# Reshaping a nanobody against a Propionibacterium TIGR03085 family protein

The surface this nanobody covers on its target, a TIGR03085 family protein from Propionibacterium, is built from helices and neighbouring loops. Acidic side chains face the binder's CDR1 and CDR2 loops, while a more hydrophobic region receives CDR3. All structures and outcomes here are a structural model's predictions, plausible but untested by experiment.

Target sequence: MTTLARAYRDSLAAILEHSRPEAPTLCEGWNCADLAEHLYVRENDPLAAPGLLIPALAGLTQDRMSRAMDSLGYLGLVDAFSHGPKPWSPMRIPAVDRLANGVEYFVHHEDVRRAQPGWSPDVLPGEELSNELWQQLAIVAKRLSRACPSGLRLERSDVASARPIVVKPGDVIVTARGHAAELTLWVYGRAARVEFIGDPPAVEAVEKMSRAL

Starting binder sequence: QVQLVESGGGLVQAGGSLRLSCAASRRLLSFKHMAWFRQAPGKEREFVAKIHTRYGTTTYGDSVKGRFTISRDKGKNTVYLQMDSLKPEDTAVYYCAAIVRAGLGANPIEAVYWGQGTQVTVSS

Numbering runs sequentially along each chain, not by an antibody scheme. Each variant changes the incumbent, the best binder so far, and is compared with it.

## 1. Glycine 103 to isoleucine

Gly103 in CDR3 shares a backbone-to-backbone hydrogen bond with target Leu52. The predicted affinity of the isoleucine variant comes out behind the incumbent's.

The variant cannot be placed reliably on the target, so its contacts are unknown. A branched side chain may be hard to fit where the loop has only glycine.

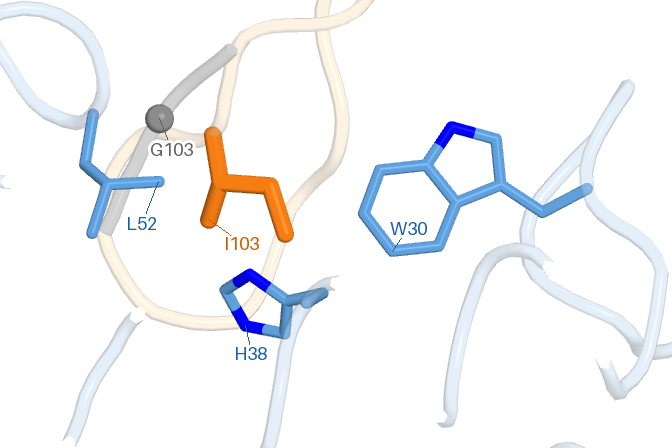
Glycine 103 to isoleucine near target Trp30, His38 and Leu52, with the old residue gray, the new one orange and the target blue. Throughout, dashed lines are the polar contacts of just the one model drawn; only those that persist from model to model count as bonds in the text.

## 2. Arginine 54 to lysine

Arg54 in CDR2 hydrogen-bonds to the backbone and side chain of target Ser66, lies against Met69 and forms a salt bridge with Asp70. Modelled affinity following the change to lysine turns out far lower.

No dependable binding geometry emerges. Lysine keeps the charge, which suggests that the site needs arginine's reach and its flat guanidinium group, able to donate hydrogen bonds in several directions.

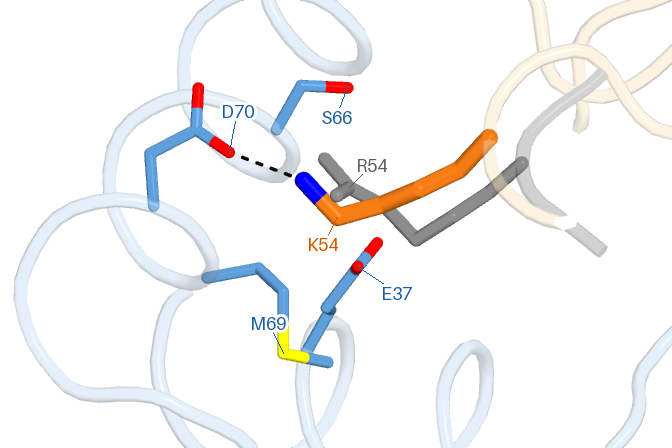
Arginine 54 to lysine, with target Glu37, Ser66, Met69 and Asp70.

## 3. Arginine 101 to methionine

Arg101 in CDR3 hydrogen-bonds to the backbone of target Glu28 and rests on target Trp30. Bearing methionine here, the binder is predicted to bind more strongly, and it becomes the incumbent.

Met101 lies against target Gly29 and Trp30. The Glu28 bond disappears, as does one from binder Gly105 to target Glu104. A flexible nonpolar side chain probably suits the tryptophan surface well enough to outweigh these losses.

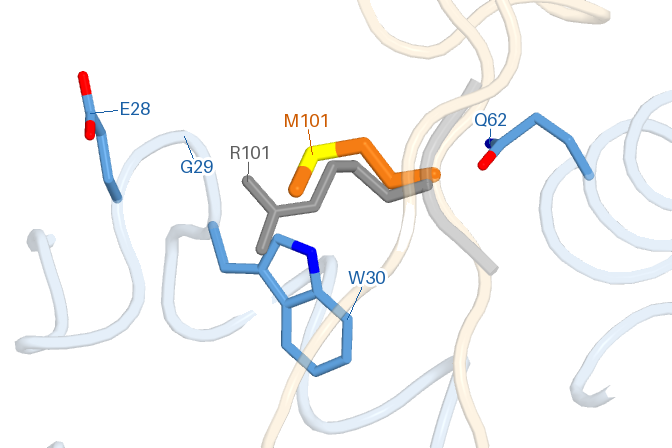
Arginine 101 to methionine, with target Glu28, Gly29, Trp30 and Gln62.

## 4. Arginine 54 to lysine, leucine 104 to proline, tyrosine 113 to lysine

Arg54 holds target Ser66, Met69 and Asp70. In CDR3, Leu104 contacts target Arg42, Leu52 and Leu53 and pairs its backbone with Leu52, while Tyr113 grazes target Gly59. The binder bearing these changes is predicted to underperform the incumbent by a wide margin.

Its position on the target is uncertain. Lys54 was very costly alone and could suffice to explain this, so the other changes cannot be judged.

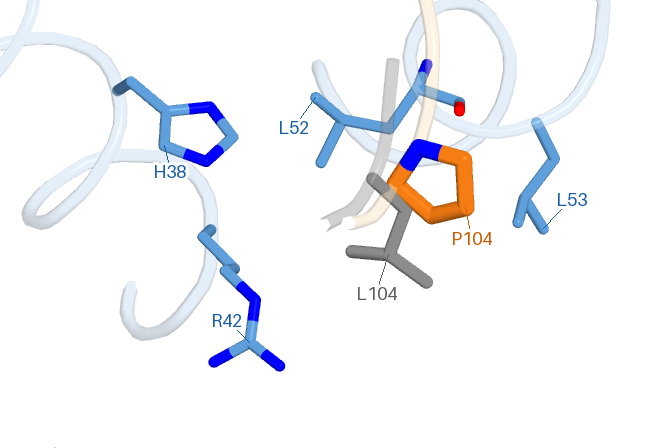
Leucine 104 to proline, with target His38, Arg42, Leu52 and Leu53.

## 5. Phenylalanine 31 to isoleucine, arginine 54 to glutamine, leucine 104 to arginine

Phe31 in CDR1 only brushes target Gln62, whereas Arg54 bonds to target Ser66 and Asp70, and Leu104 meets the target's leucine pair. This variant's computed affinity comes out far behind the incumbent's.

Again there is no trustworthy complex to inspect. Glutamine is shorter than arginine and cannot form its salt bridge, a plausible cause, though the other changes may contribute.

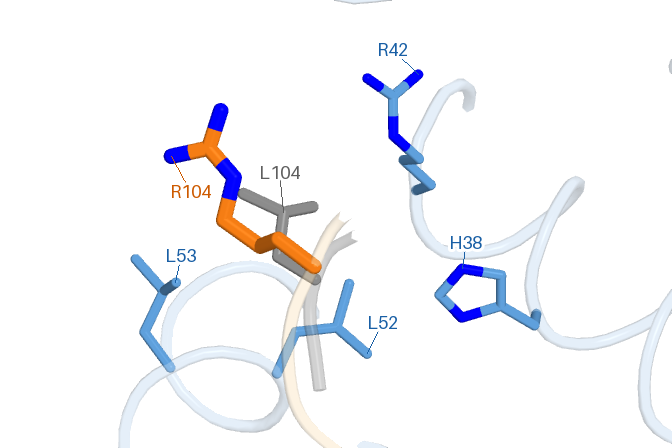
Leucine 104 to arginine, with target His38, Arg42, Leu52 and Leu53.

## 6. Alanine 102 to isoleucine, leucine 104 to arginine, glycine 105 to proline

In CDR3, Ala102 and Leu104 both lean on target Leu52, and Gly105 skims target His38, Glu104 and His108. Predicted affinity following these changes turns out much lower.

Ile102 now meets target Pro55 and Ala58, and Arg104 forms a salt bridge with target Glu104. Pro105 sits against target Leu35, His38 and His108. However, binder Asn107 loses its hydrogen bonds to target Arg143 and Tyr188. The bulkier, stiffer loop may pay more to rearrange than its new contacts return.

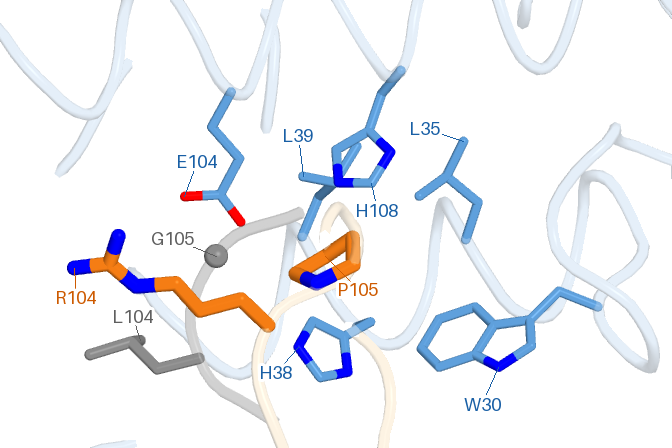
Glycine 105 to proline and leucine 104 to arginine near target Leu35, His38, Glu104 and His108, with the old binder overlaid on the new pose.

## 7. Serine 30 to phenylalanine, glycine 105 to proline, tyrosine 113 to phenylalanine

Ser30 in CDR1 hydrogen-bonds to target Asp63, while binder Gly105 and Tyr113 make only glancing contacts. With these changes, the binder is expected to bind less strongly.

Phe30 touches target Gly59 and Asp63 without the hydrogen bond, Pro105 nestles among target Cys27, Trp30, His38 and His108, and Phe113 finds no lasting partner. CDR3 gains some packing but binder Leu104 leaves target Arg42 and Leu52. The lost bond or the shifted loop could be responsible.

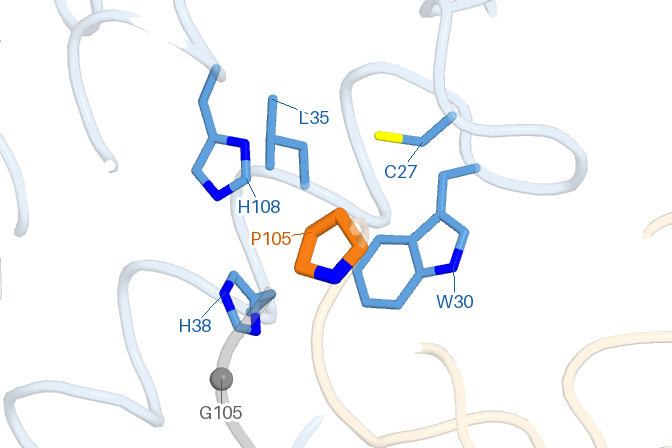
Glycine 105 to proline near target Cys27, Trp30, His38 and His108, with the old binder overlaid on the new pose.

## 8. Lysine 32 to histidine

Lys32 in CDR1 forms salt bridges with target Asp34 and Glu37 and lies along Gln62. The histidine variant is predicted to underperform the incumbent.

His32 hydrogen-bonds to target Trp30 and Gln62, but the salt bridges vanish. A shorter, mostly neutral ring probably complements this acidic patch less well.

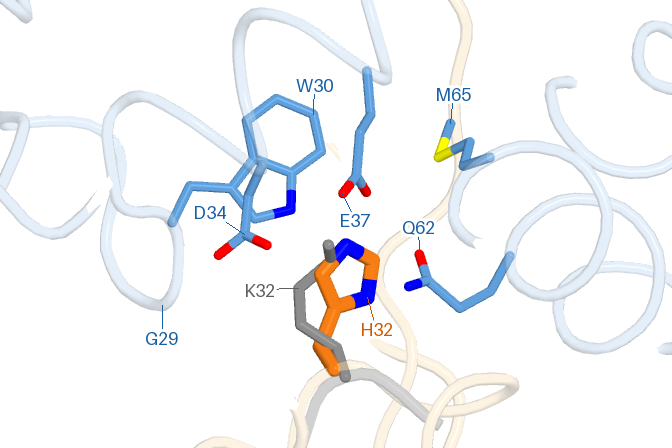
Lysine 32 to histidine, with target Trp30, Asp34, Glu37 and Gln62.

## 9. Lysine 32 to serine

The same lysine, paired with target Asp34 and Glu37, now becomes serine. The variant's modelled affinity comes out behind the incumbent's.

Ser32 scarcely reaches target Gln62, and binder Ser30 loses its packing against target Asp63. Together with the histidine result, this suggests that position 32 benefits from length, positive charge or both.

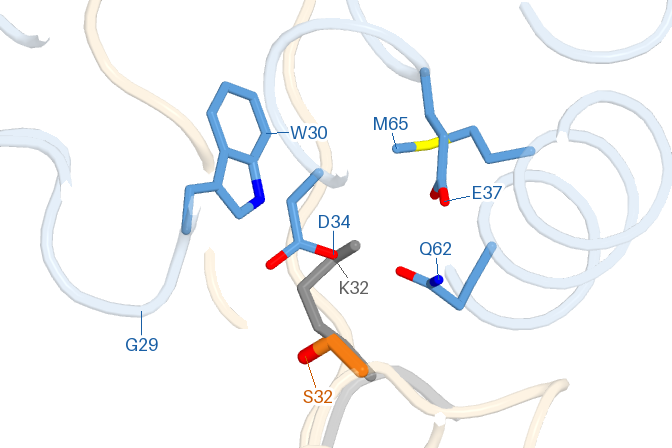
Lysine 32 to serine, with target Asp34, Glu37 and Gln62.

## 10. Phenylalanine 31 to glutamine

Binder Phe31 makes only marginal contact with target Gln62. Predicted affinity following the change turns out essentially unchanged, and the incumbent stays.

Gln31 is just as peripheral, which may explain the tolerance. Binder Asn107 trades its hydrogen bond with target Arg143 for one with Arg190. That swap also occurs in both Lys32 variants, so it is unlikely to explain their decline.

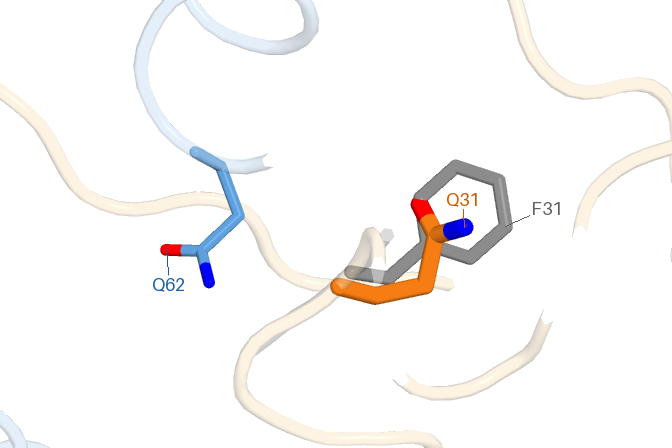
Phenylalanine 31 to glutamine, beside target Gln62.

## 11. Histidine 33 to arginine

His33 in CDR1 rests against target Gly29. Bearing arginine here, the binder is predicted to bind less strongly.

Arg33 keeps that contact and adds a hydrogen bond to the Gly29 backbone, but binder His52 loses its bond to target Asn31. The longer side chain may disturb its neighbours, offsetting the local gain.

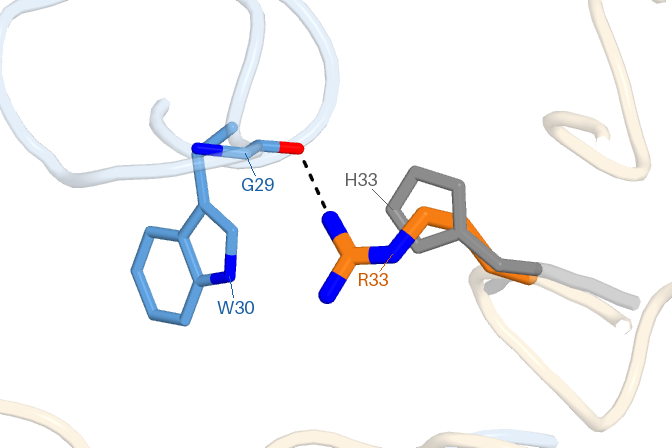
Histidine 33 to arginine, with target Gly29 and Trp30.

## 12. Histidine 33 to threonine

The same histidine beside target Gly29 now becomes threonine. This binder is predicted to perform like the incumbent, and the change is not kept.

Thr33 has no persistent target contact, so the histidine's packing appears dispensable. Binder Lys32 gives up its salt bridges, instead bonding to the backbone of target Gly29 and touching Trp30, while binder Met101 reaches target Met65. These gains may compensate, so lysine's value probably goes beyond those particular bridges.

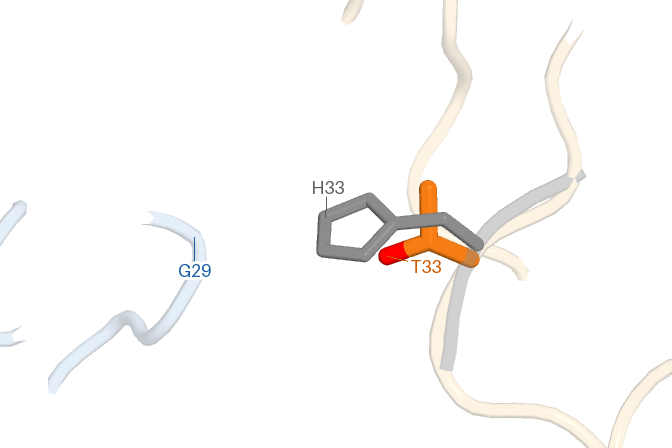
Histidine 33 to threonine, beside target Gly29.

## 13. Serine 30 to lysine

Binder Ser30 touches and hydrogen-bonds to target Asp63. The lysine variant's computed affinity comes out about even with the incumbent's, so serine stays.

Lys30 forms a salt bridge with Asp63 but sits near the positive target Arg67, just as binder Arg27 loses both of those interactions. One cation seems simply to take over from another.

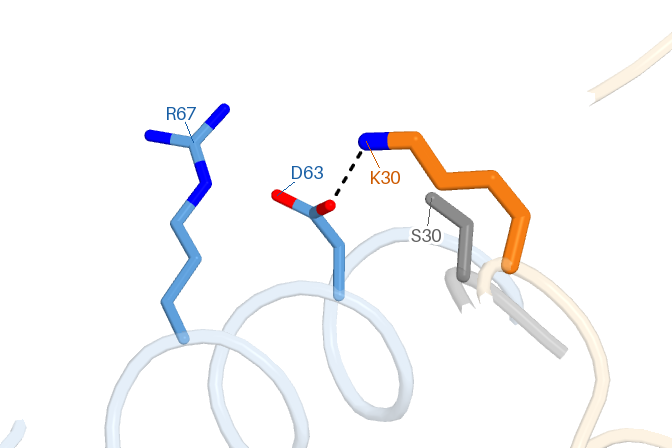
Serine 30 to lysine, with target Asp63 and Arg67.

## 14. Leucine 29 to alanine, phenylalanine 31 to tyrosine, alanine 111 to valine

In CDR1, the Leu29 backbone hydrogen-bonds to target Ser66 and Phe31 brushes target Gln62. Ala111 in CDR3 just reaches target Pro55 and Ala58. Modelled affinity following these changes turns out lower.

Val111 makes fuller contact with Pro55 and Ala58, and Tyr31 stays marginal, but Ala29 loses the Ser66 bond. Because that bond uses the backbone, a shift in CDR1 is a possible cause, though no change is isolated.

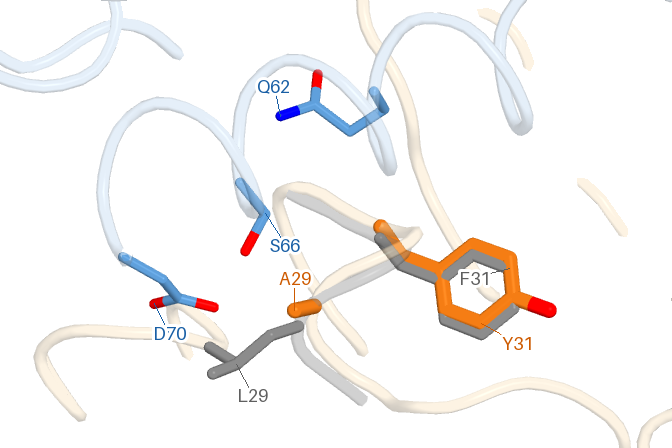
Leucine 29 to alanine and phenylalanine 31 to tyrosine, with target Gln62, Ser66 and Asp70.

## 15. Leucine 29 to aspartate, leucine 104 to tyrosine, asparagine 107 to phenylalanine

Leu29 bonds through its backbone to target Ser66, and Leu104 contacts target Arg42, Leu52 and Leu53. Asn107 in CDR3 hydrogen-bonds to target Arg143 and the Tyr188 backbone. Bearing these changes, the binder is predicted to bind more strongly, and it becomes the incumbent.

Tyr104 occupies a different site, against target Cys27, Trp30 and Arg190. Its hydroxyl bonds to the backbone of target Glu28, and its own backbone to target His108. Phe107 exchanges the asparagine's bonds for packing against target Leu213. Asp29 retains the Ser66 bond but lies near the like-charged target Asp70. The reseated CDR3 plausibly supplies the gain, although no single change can be credited.

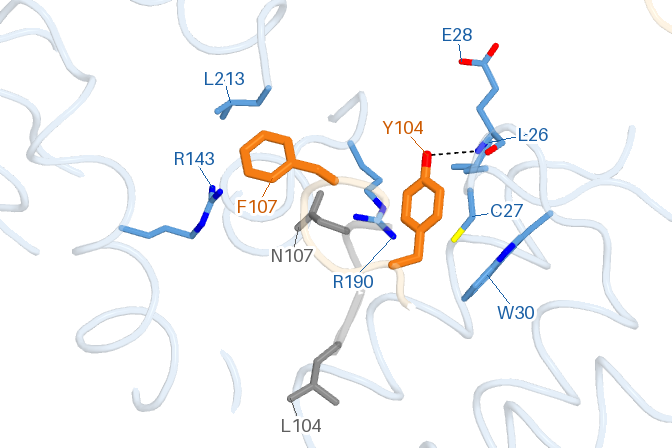
Leucine 104 to tyrosine and asparagine 107 to phenylalanine near target Cys27, Glu28, Trp30, Arg190 and Leu213, with the old binder overlaid on the new pose.

## What this target wants from a binder

The best design is variant 15, which carries Met101 from variant 3 along with Asp29, Tyr104 and Phe107. Its predicted binding is far better than the starting design's, and its interface is modelled with confidence.

Final binder sequence: QVQLVESGGGLVQAGGSLRLSCAASRRLDSFKHMAWFRQAPGKEREFVAKIHTRYGTTTYGDSVKGRFTISRDKGKNTVYLQMDSLKPEDTAVYYCAAIVMAGYGAFPIEAVYWGQGTQVTVSS

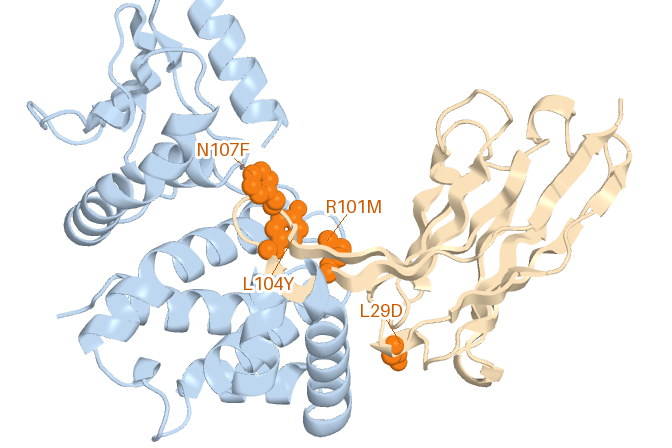
The whole final complex, with the target pale blue, the binder pale orange and side chains that differ from the start as orange spheres.

Against the target's acidic helices, the predictions favor arginine at binder position 54 and lysine at 32. They also appear to favor a CDR1 backbone that keeps position 29 bonded to target Ser66.

In CDR3, they favor methionine at 101 against target Trp30, and aromatic residues at 104 and 107, a pair tested only together and alongside Asp29. Glycine is preferred to isoleucine at 103, at least in the starting loop.

The binder tolerates lysine at 30, glutamine at 31 and threonine at 33 without predicted gain. The predictions argue against replacing Arg54, even with lysine, shortening Lys32 or placing arginine at 33. Proline at 104 or 105 and arginine at 104 also warrant caution, though each appears only in combination with other changes.